Mutating a nanobody against the C2 domain of UNC-10

The target is the C2 domain of the Rab-3-interacting molecule UNC-10 from Caenorhabditis elegans: IFGRIEVSFVYSHHDRQLSVALVRGFDLPPRSDGTPRNPYVKIFLLPDRSEKSRRQSAVIAETLMPVWDEVFYYNGLTEPMLLQRVLELTVWDYDKFGTNSFLGETLIDLASVPLDGEHSLMC

The starting nanobody is: QVQLQESGGGLVQAGGSLRLSCAASGSGRRIAYTGWYRQAPGKEREQVAGILYNGVTSYADSVKGRFTISRDNDTVYLQMNSLKPEDTAVYYCAAYIQPGGGLGDYRHYWGQGTQVTVSS

Backbone model:
Amino acid sequence: IFGRIEVSFVYSHHDRQLSVALVRGFDLPPRSDGTPRNPYVKIFLLPDRSEKSRRQSAVIAETLMPVWDEVFYYNGLTEPMLLQRVLELTVWDYDKFGTNSFLGETLIDLASVPLDGEHSLMC
Amino acid sequence: QVQLQESGGGLVQAGGSLRLSCAASGSGRRIAYTGWYRQAPGKEREQVAGILYNGVTSYADSVKGRFTISRDNDTVYLQMNSLKPEDTAVYYCAAYIQPGGGLGDYRHYWGQGTQVTVSS
């Protein structure tokens, strides 16, 4: 795992909705030629890896410290269902002319994190 | 070192059944998630089924009701019933595994694949 990303979570009982705030990244490794990356993040709410579960951030060009400030939503979740799930985040380097490069991954067990939106995770 | 090995593939008639196995080798590990994927010639790899450490499962719409994913310790199975010619593909397992049996980051491991061929 290389670098860190900052995320936070809000769960709404009324809306049966999980909100995932993808704030920013830190300390991403440069490319082998020393140039900065074009980072973006893919998110899946496991065990579902279908398009319904997939979320993708914008690409931030030429940076090792991206600021995404994006919120992603998962709807139709009761709290028991949510607490049984694991969030997968993967960080990628977009390459306009070739294959995007994988930079790192992290798994977050939703039963083990605060869902009140006032706490961020560095992971 | 952690490795994944698929087995159970082969040739079967339409309507038949196969059971694939995905065994994890290595000492001390915790498996957070295992998925079965397949790739037919000329097509992109797609997820078929997935299972979390706590038993929660997910299936692709194309196999729902016919395939069942299950886990027994470090071995994950895919029971494939009512097979159709369109299920013909190389099947791969992949898993998030925490090596060393304790604390540490999960890593994503892939198996080598096993061929499933469903005839007419």
């Amino acid at each position: 795992i290389f670098g860190r990303i900052e995320v936070s979570f809000v769960y709404s009982h009324h809306d049966r909705q999980l909100s995932v705030a993808l704030v920013r990244g830190f300390d991403l490794p440069p490319r082998s030629d020393g140039t900065p990356r074009n980072p973006y993040v893919k998110i899946f709410l496991l065990p579902d890896r279908s398009e319904k579960s997939r979320r993708q951030s914008a690409v931030i060009a030429e940076t090792l410290m991206p600021v995404w400030d994006e919120v992603f939503y998962y709807n139709g979740l009761t709290e028991p269902m949510l607490l049984q799930r694991v969030l997968e985040l993967t960080v990628w380097d977009y390459d306009k002319f070739g294959t995007n490069s994988f930079l790192g991954e992290t798994l977050i067990d939703l039963a083990s994190v605060p869902l009140d939106g006032e706490h961020s995770l560095m992971c | 070192q952690v490795q994944l090995q698929e087995s159970g593939g082969g040739l079967v008639q339409a309507g038949g059944s196969l059971r694939l196995s995905c065994a994890a080798s290595g000492s001390g590990r915790r498996i957070a998630y295992t998925g079965w994927y397949r790739q037919a010639p000329g097509k992109e790899r797609e997820q078929v089924a997935g299972i979390l450490y706590n038993g929660v499962t997910s299936y692709a719409d194309s196999v729902k009701g016919r395939f069942t994913i299950s886990r027994d310790n470090d071995t994950v199975y895919l029971q494939m019933n009512s097979l159709k010619p369109e299920d013909t593909a190389v099947y791969y397992c992949a898993a998030y595994i925490q090596p060393g049996g304790g604390l540490g980051d999960y890593r994503h491991y892939w198996g080598q694949g096993t061929q499933v061929t469903v005839s007419s």

The site on the target combines a loop (P47, D48, R49, S50) with a strand surface, where hydrophobic L46, V86 and L107 lie alongside T90 and acidic E88, E105 and D109. Target K52, Q84 and R85 complete it. Numbering is sequential along each chain, not by an antibody scheme.

All structures and binding outcomes here come from computation, and none has been measured. Each variant carries one binder mutation and is compared with the baseline, the best design up to that point.

What does Y106E do in CDR3?

Prediction: The mutation is computed to be unfavorable. Binder Y106 rests against target L107, whereas the glutamate variant has no reliable pose. A charged side chain is probably a poor cover for a leucine surrounded by acidic residues.

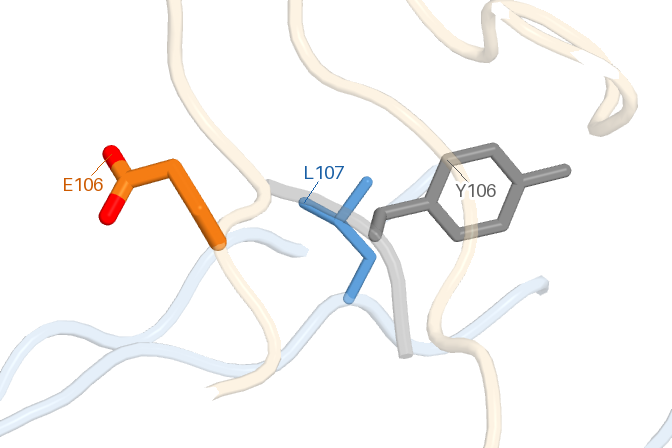
Y106E is overlaid on the baseline pose near target L107, with the old side chain gray, the new one orange and the target blue. Dashes in these pictures mark polar contacts in a single prediction; the discussion ignores those that don't recur across predictions.

How does Y53F fare in CDR2?

Prediction: This change is computed to be unfavorable. Binder Y53 hydrogen-bonds to target D109, and with phenylalanine the complex becomes uncertain. Only the hydroxyl is removed, which suggests that its bond to the carboxylate matters.

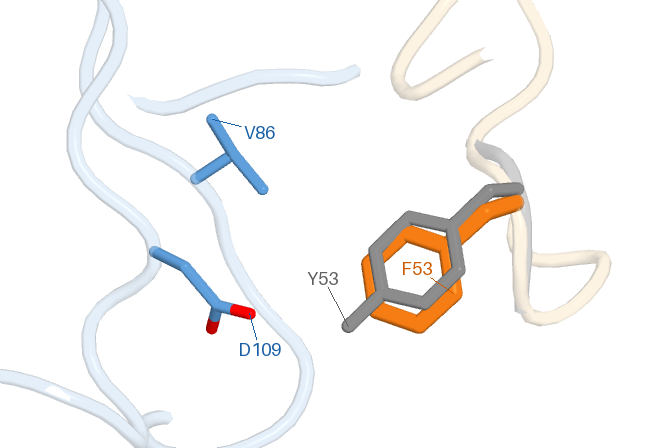
Y53F is shown with target V86 and D109.

What follows from A32I in CDR1?

Prediction: A32I is computed to be favorable and becomes the baseline. Alanine only grazes target L107, while the larger isoleucine packs against it. Better hydrophobic contact seems to outweigh the loss of a hydrogen bond from the binder's H108 backbone to target E105.

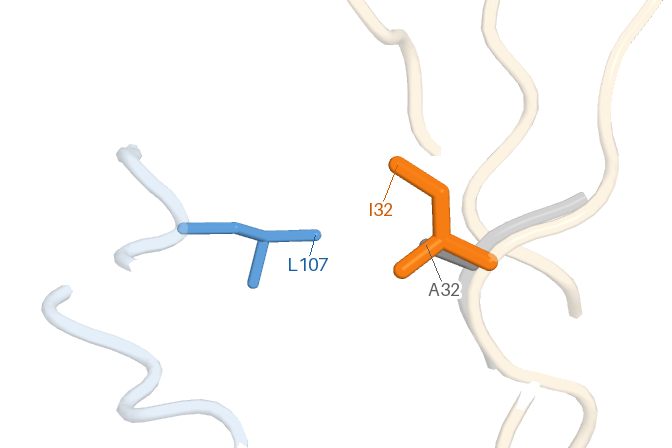
A32I is shown beside target L107.

What about G28K, also in CDR1?

Prediction: The effect is computed to be neutral, so the baseline stays. Neither glycine nor lysine keeps contact with the target, and the added charge appears to find no partner.

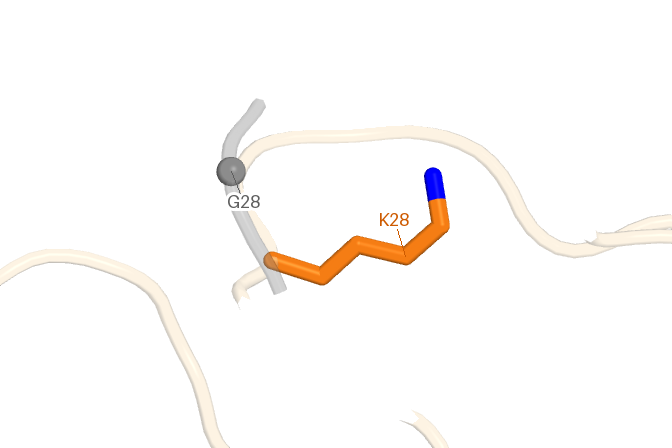
G28K is shown with the old binder overlaid on the new pose and no target residue close enough to draw.

How does CDR3 respond to G104F?

Prediction: On this baseline, G104F is computed to be strongly unfavorable. The glycine has no lasting target contact, yet the variant cannot be placed reliably. The contacts do not explain this result.

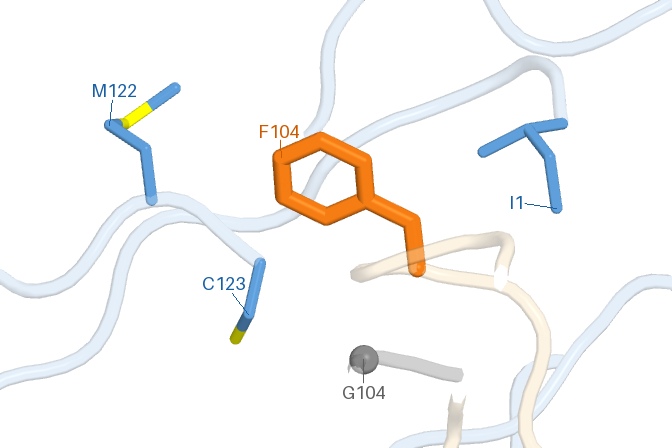
G104F is overlaid on the baseline pose near target I1, M122 and C123.

What does Y33W do in CDR1?

Prediction: Tryptophan is computed to be unfavorable. Like tyrosine, it packs against target L46, P47 and R49 and hydrogen-bonds to the P47 backbone. Binder Q47 and S58 even gain hydrogen bonds to the backbone of target S50 and P47, respectively, so the contacts leave the decline unexplained.

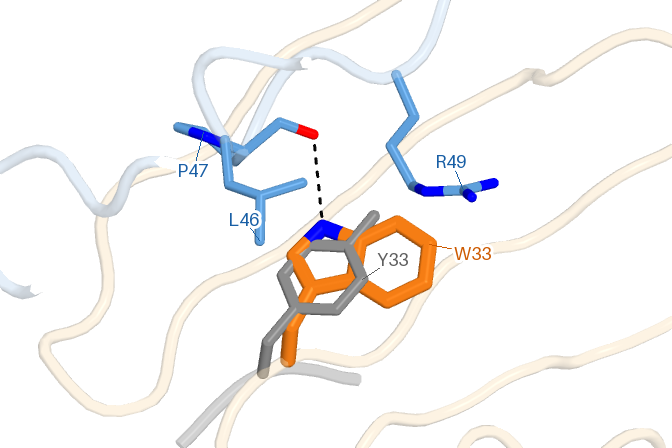
Y33W is shown with target L46, P47 and R49.

And Y33I at the same position?

Prediction: Isoleucine is computed to be strongly unfavorable. Tyrosine's contacts with target L46, P47 and R49 give way to an uncertain pose. Hydrophobicity alone seems insufficient here, and a flat ring probably fits the loop better than a short, branched chain.

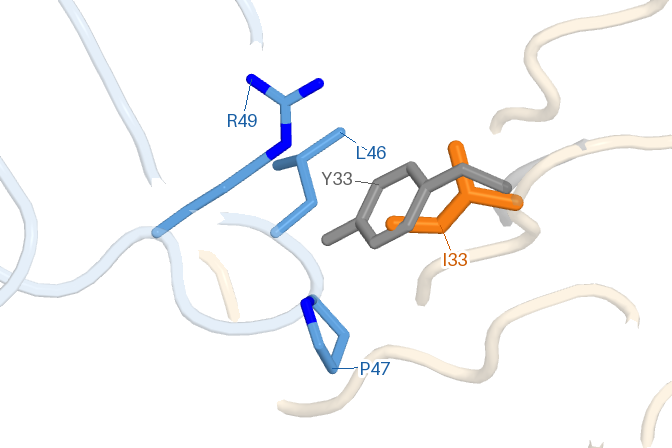
Y33I is shown with target L46, P47 and R49.

What happens with L52W in CDR2?

Prediction: The swap is computed to be highly unfavorable. Binder L52 nestles among target L46, P47, R85 and V86, and no dependable pose emerges with tryptophan. The space is likely too tight for so large a ring.

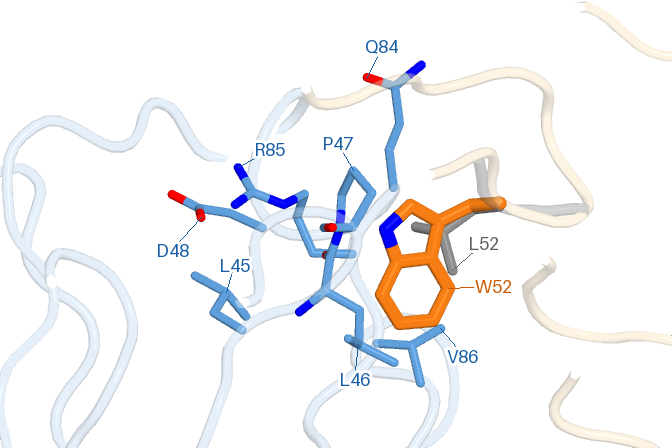
L52W is overlaid on the baseline pose among target residues including L46, P47, R85 and V86.

How does N54M fare nearby in CDR2?

Prediction: N54M is computed to be strongly unfavorable. Binder N54 hydrogen-bonds to the backbone of target Q84, while the methionine variant has no trustworthy placement. Methionine lacks the amide, which plausibly anchors this edge of the interface.

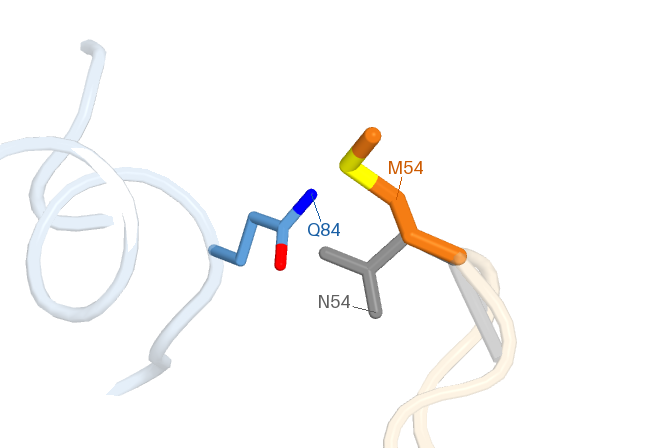
N54M is shown beside target Q84.

What does H108L do in CDR3?

Prediction: Leucine is computed to be strongly favorable, and the baseline now carries A32I and H108L. Histidine only brushes target E105, and leucine makes similarly faint contact with E105 and R49. Elsewhere, binder I32 gains packing with target V86 and binder Y96 with target L46, while binder Y33 loses its hydrogen bond to the target P47 backbone. The benefit may therefore be indirect, through better seating on the hydrophobic surface.

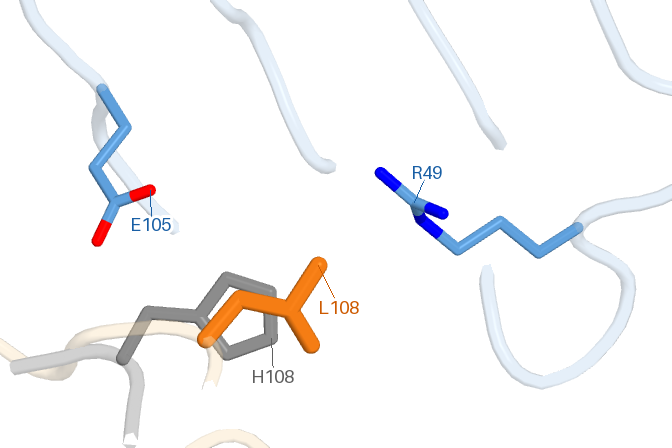
H108L is shown with target R49 and E105.

What does G28K do on this baseline?

Prediction: Its effect is again computed to be neutral, and it is not kept. Both glycine and lysine remain without stable target contact, consistent with a position outside the interface.

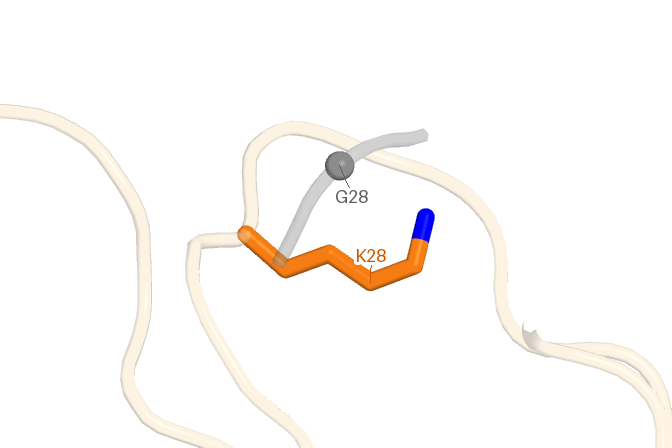
G28K is shown with the old binder overlaid on the new pose, without any target residue in drawing range.

And G104F on this baseline?

Prediction: This time G104F is computed to be neutral, and it is not adopted. Neither residue holds a target contact. The two G104F variants differ only by H108L, so tolerance seems to depend on the rest of CDR3, though the contacts do not show how.

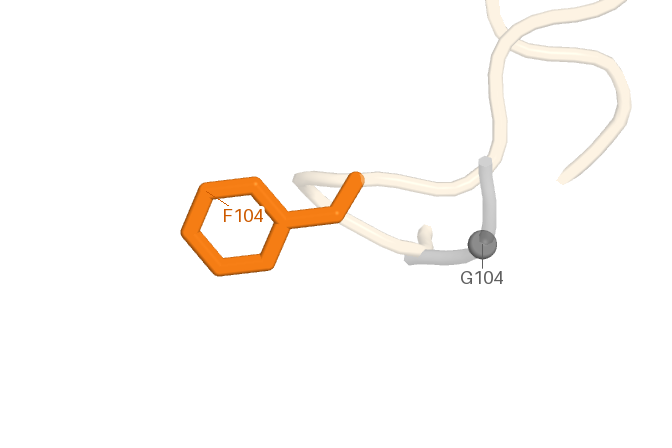
G104F is shown with the old binder overlaid on the new pose and no target residue near enough to include.

How does CDR2 respond to S58H?

Prediction: Histidine is computed to be strongly unfavorable. Binder S58 lies against target P47 and D48, and replacing it leaves the pose in doubt. An imidazole ring may crowd a loop that the small serine approaches closely.

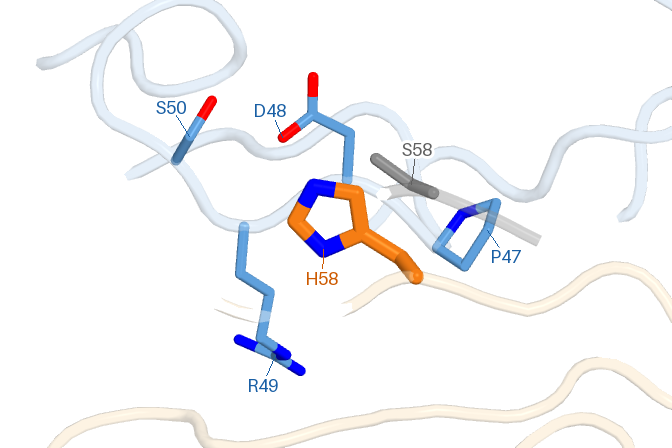
S58H is shown with target P47, D48, R49 and S50.

What follows from Y96T in CDR3?

Prediction: Y96T is computed to be highly unfavorable. Binder Y96 packs against target L46, E88, E105 and L107 and hydrogen-bonds to both glutamates, but threonine retains only L107. Binder I32 also loses target V86, and binder Y106 loses target L107. New packing by binder P99, L103 and R107, on target L107, F2 and E105 respectively, does not compensate. Threonine is probably too short to span this surface.

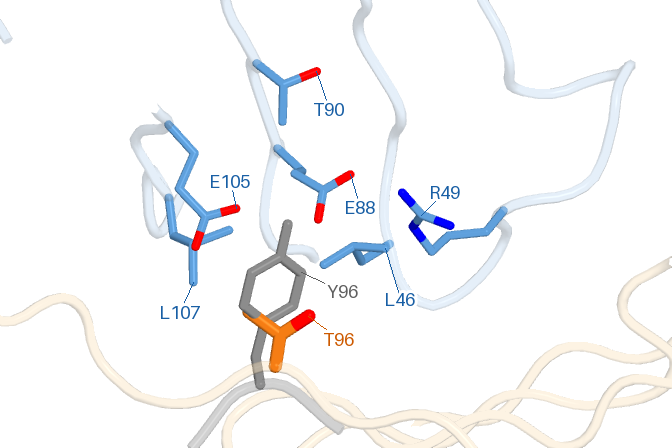
Y96T is shown with target residues including L46, E88, E105 and L107.

And Y96W at the same position?

Prediction: The change is computed to be neutral, so tyrosine stays. Tryptophan keeps the hydrogen bond to target E88 and the packing on E88, E105 and L107, trades L46 for T90, and drops the hydrogen bond to E105. The binder's Y106 backbone now bonds to target E105, although binder D105 comes near that like charge. A large ring bearing a hydrogen-bond donor seems to be what this position needs.

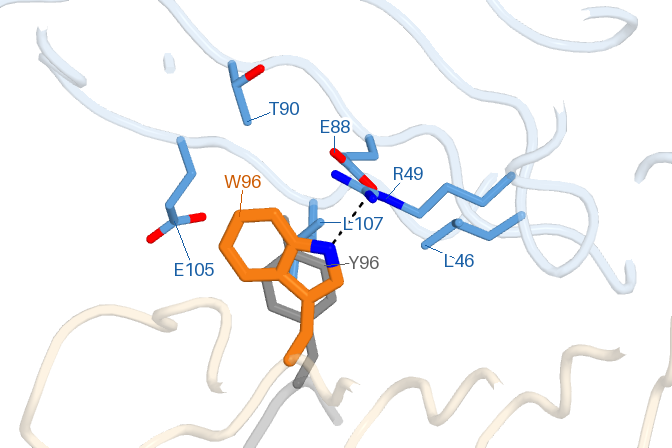
Y96W is shown with target residues including E88, T90, E105 and L107.

What does S58N do in CDR2?

Prediction: Asparagine is computed to be strongly unfavorable. Serine's fit against target P47 and D48 is replaced by an unreliable pose. Histidine and asparagine are both polar but larger than serine, which points to limited room.

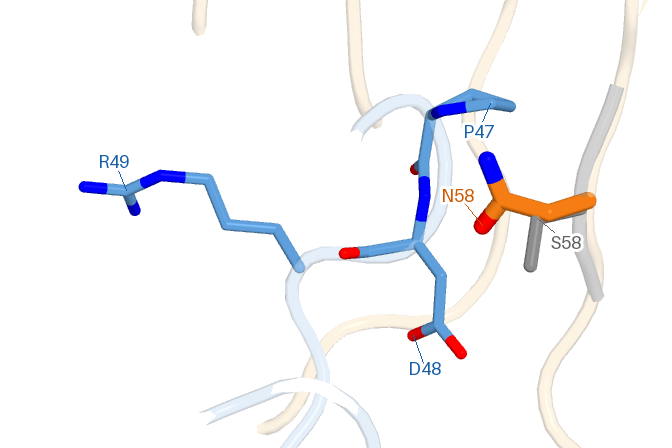
S58N is overlaid on the baseline pose near target P47, D48 and R49.

How does Y33R fare in CDR1?

Prediction: This mutation is computed to be highly unfavorable. Tyrosine covers target L46, P47 and R49, whereas arginine yields no convincing complex. It removes the aromatic ring and may also bring a repelling charge close to target R49.

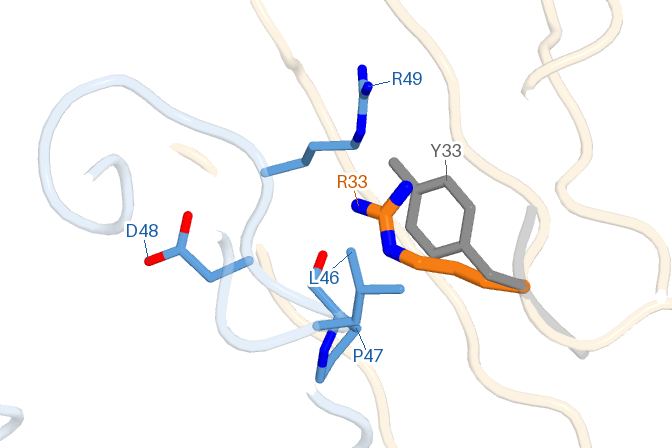
Y33R is overlaid on the baseline pose near target L46, P47, D48 and R49.

And what about Y33F?

Prediction: Phenylalanine is computed to be unfavorable. It preserves the packing on target L46, P47 and R49, and binder Q47 gains a hydrogen bond to the target S50 backbone, but binder Y37 loses its bond to target R49. Across the variants here, an aromatic ring appears to hold the pose, with tyrosine's hydroxyl perhaps helping to arrange the polar contacts nearby.

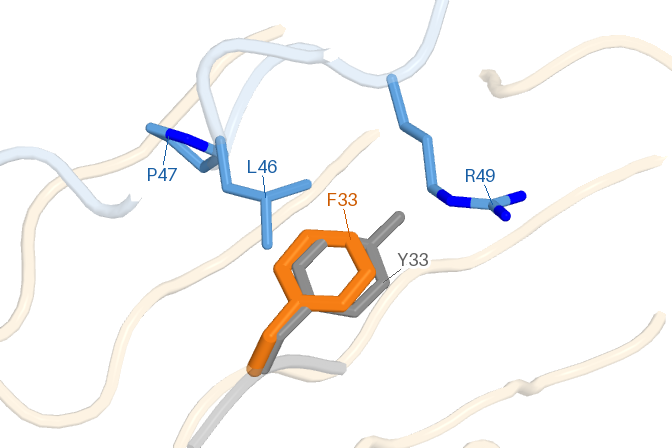
Y33F is shown with target L46, P47 and R49.

The best design carries A32I and H108L. It is computed to be much more favorable than the start, with a confidently modelled interface, and its sequence is: QVQLQESGGGLVQAGGSLRLSCAASGSGRRIIYTGWYRQAPGKEREQVAGILYNGVTSYADSVKGRFTISRDNDTVYLQMNSLKPEDTAVYYCAAYIQPGGGLGDYRLYWGQGTQVTVSS

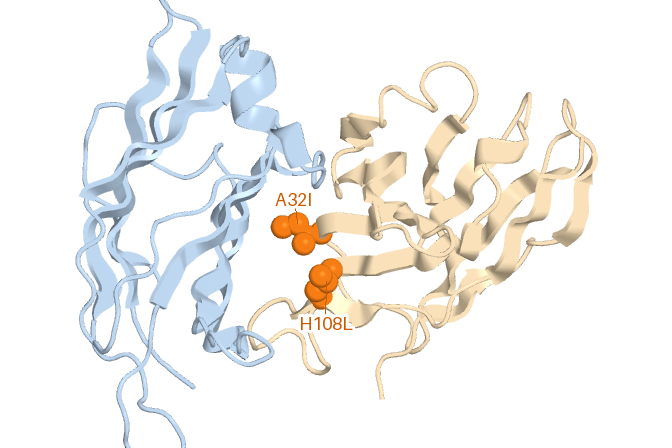
The final complex shows the target in pale blue, the binder in pale orange and the side chains that differ from the start as orange spheres.

On the target's strand surface, the predictions favor hydrophobic cover from binder I32, L52 and Y106, with leucine rather than histidine at the periphery at binder position 108. Binder position 96 does best with tyrosine or tryptophan, large rings that reach target L107 and hydrogen-bond to E88. At the edge, the predictions favor the hydroxyl of binder Y53 for target D109 and the amide of binder N54 for the target Q84 backbone.

Against the target's P47 to R49 loop, they favor tyrosine at binder position 33 and a small serine at 58. Binder Y37 and Q47 add hydrogen bonds to this loop, binder V56 packs on target P47 and Q84, and binder D61 forms a salt bridge with target K52, though none of these was varied.

The predictions argue against extra bulk at binder positions 52 and 58, charge at 33 and 106, a short side chain at 96, and removing the polar groups at 53 and 54. Lysine at 28 and phenylalanine at 104 make no steady target contact and bring no predicted gain.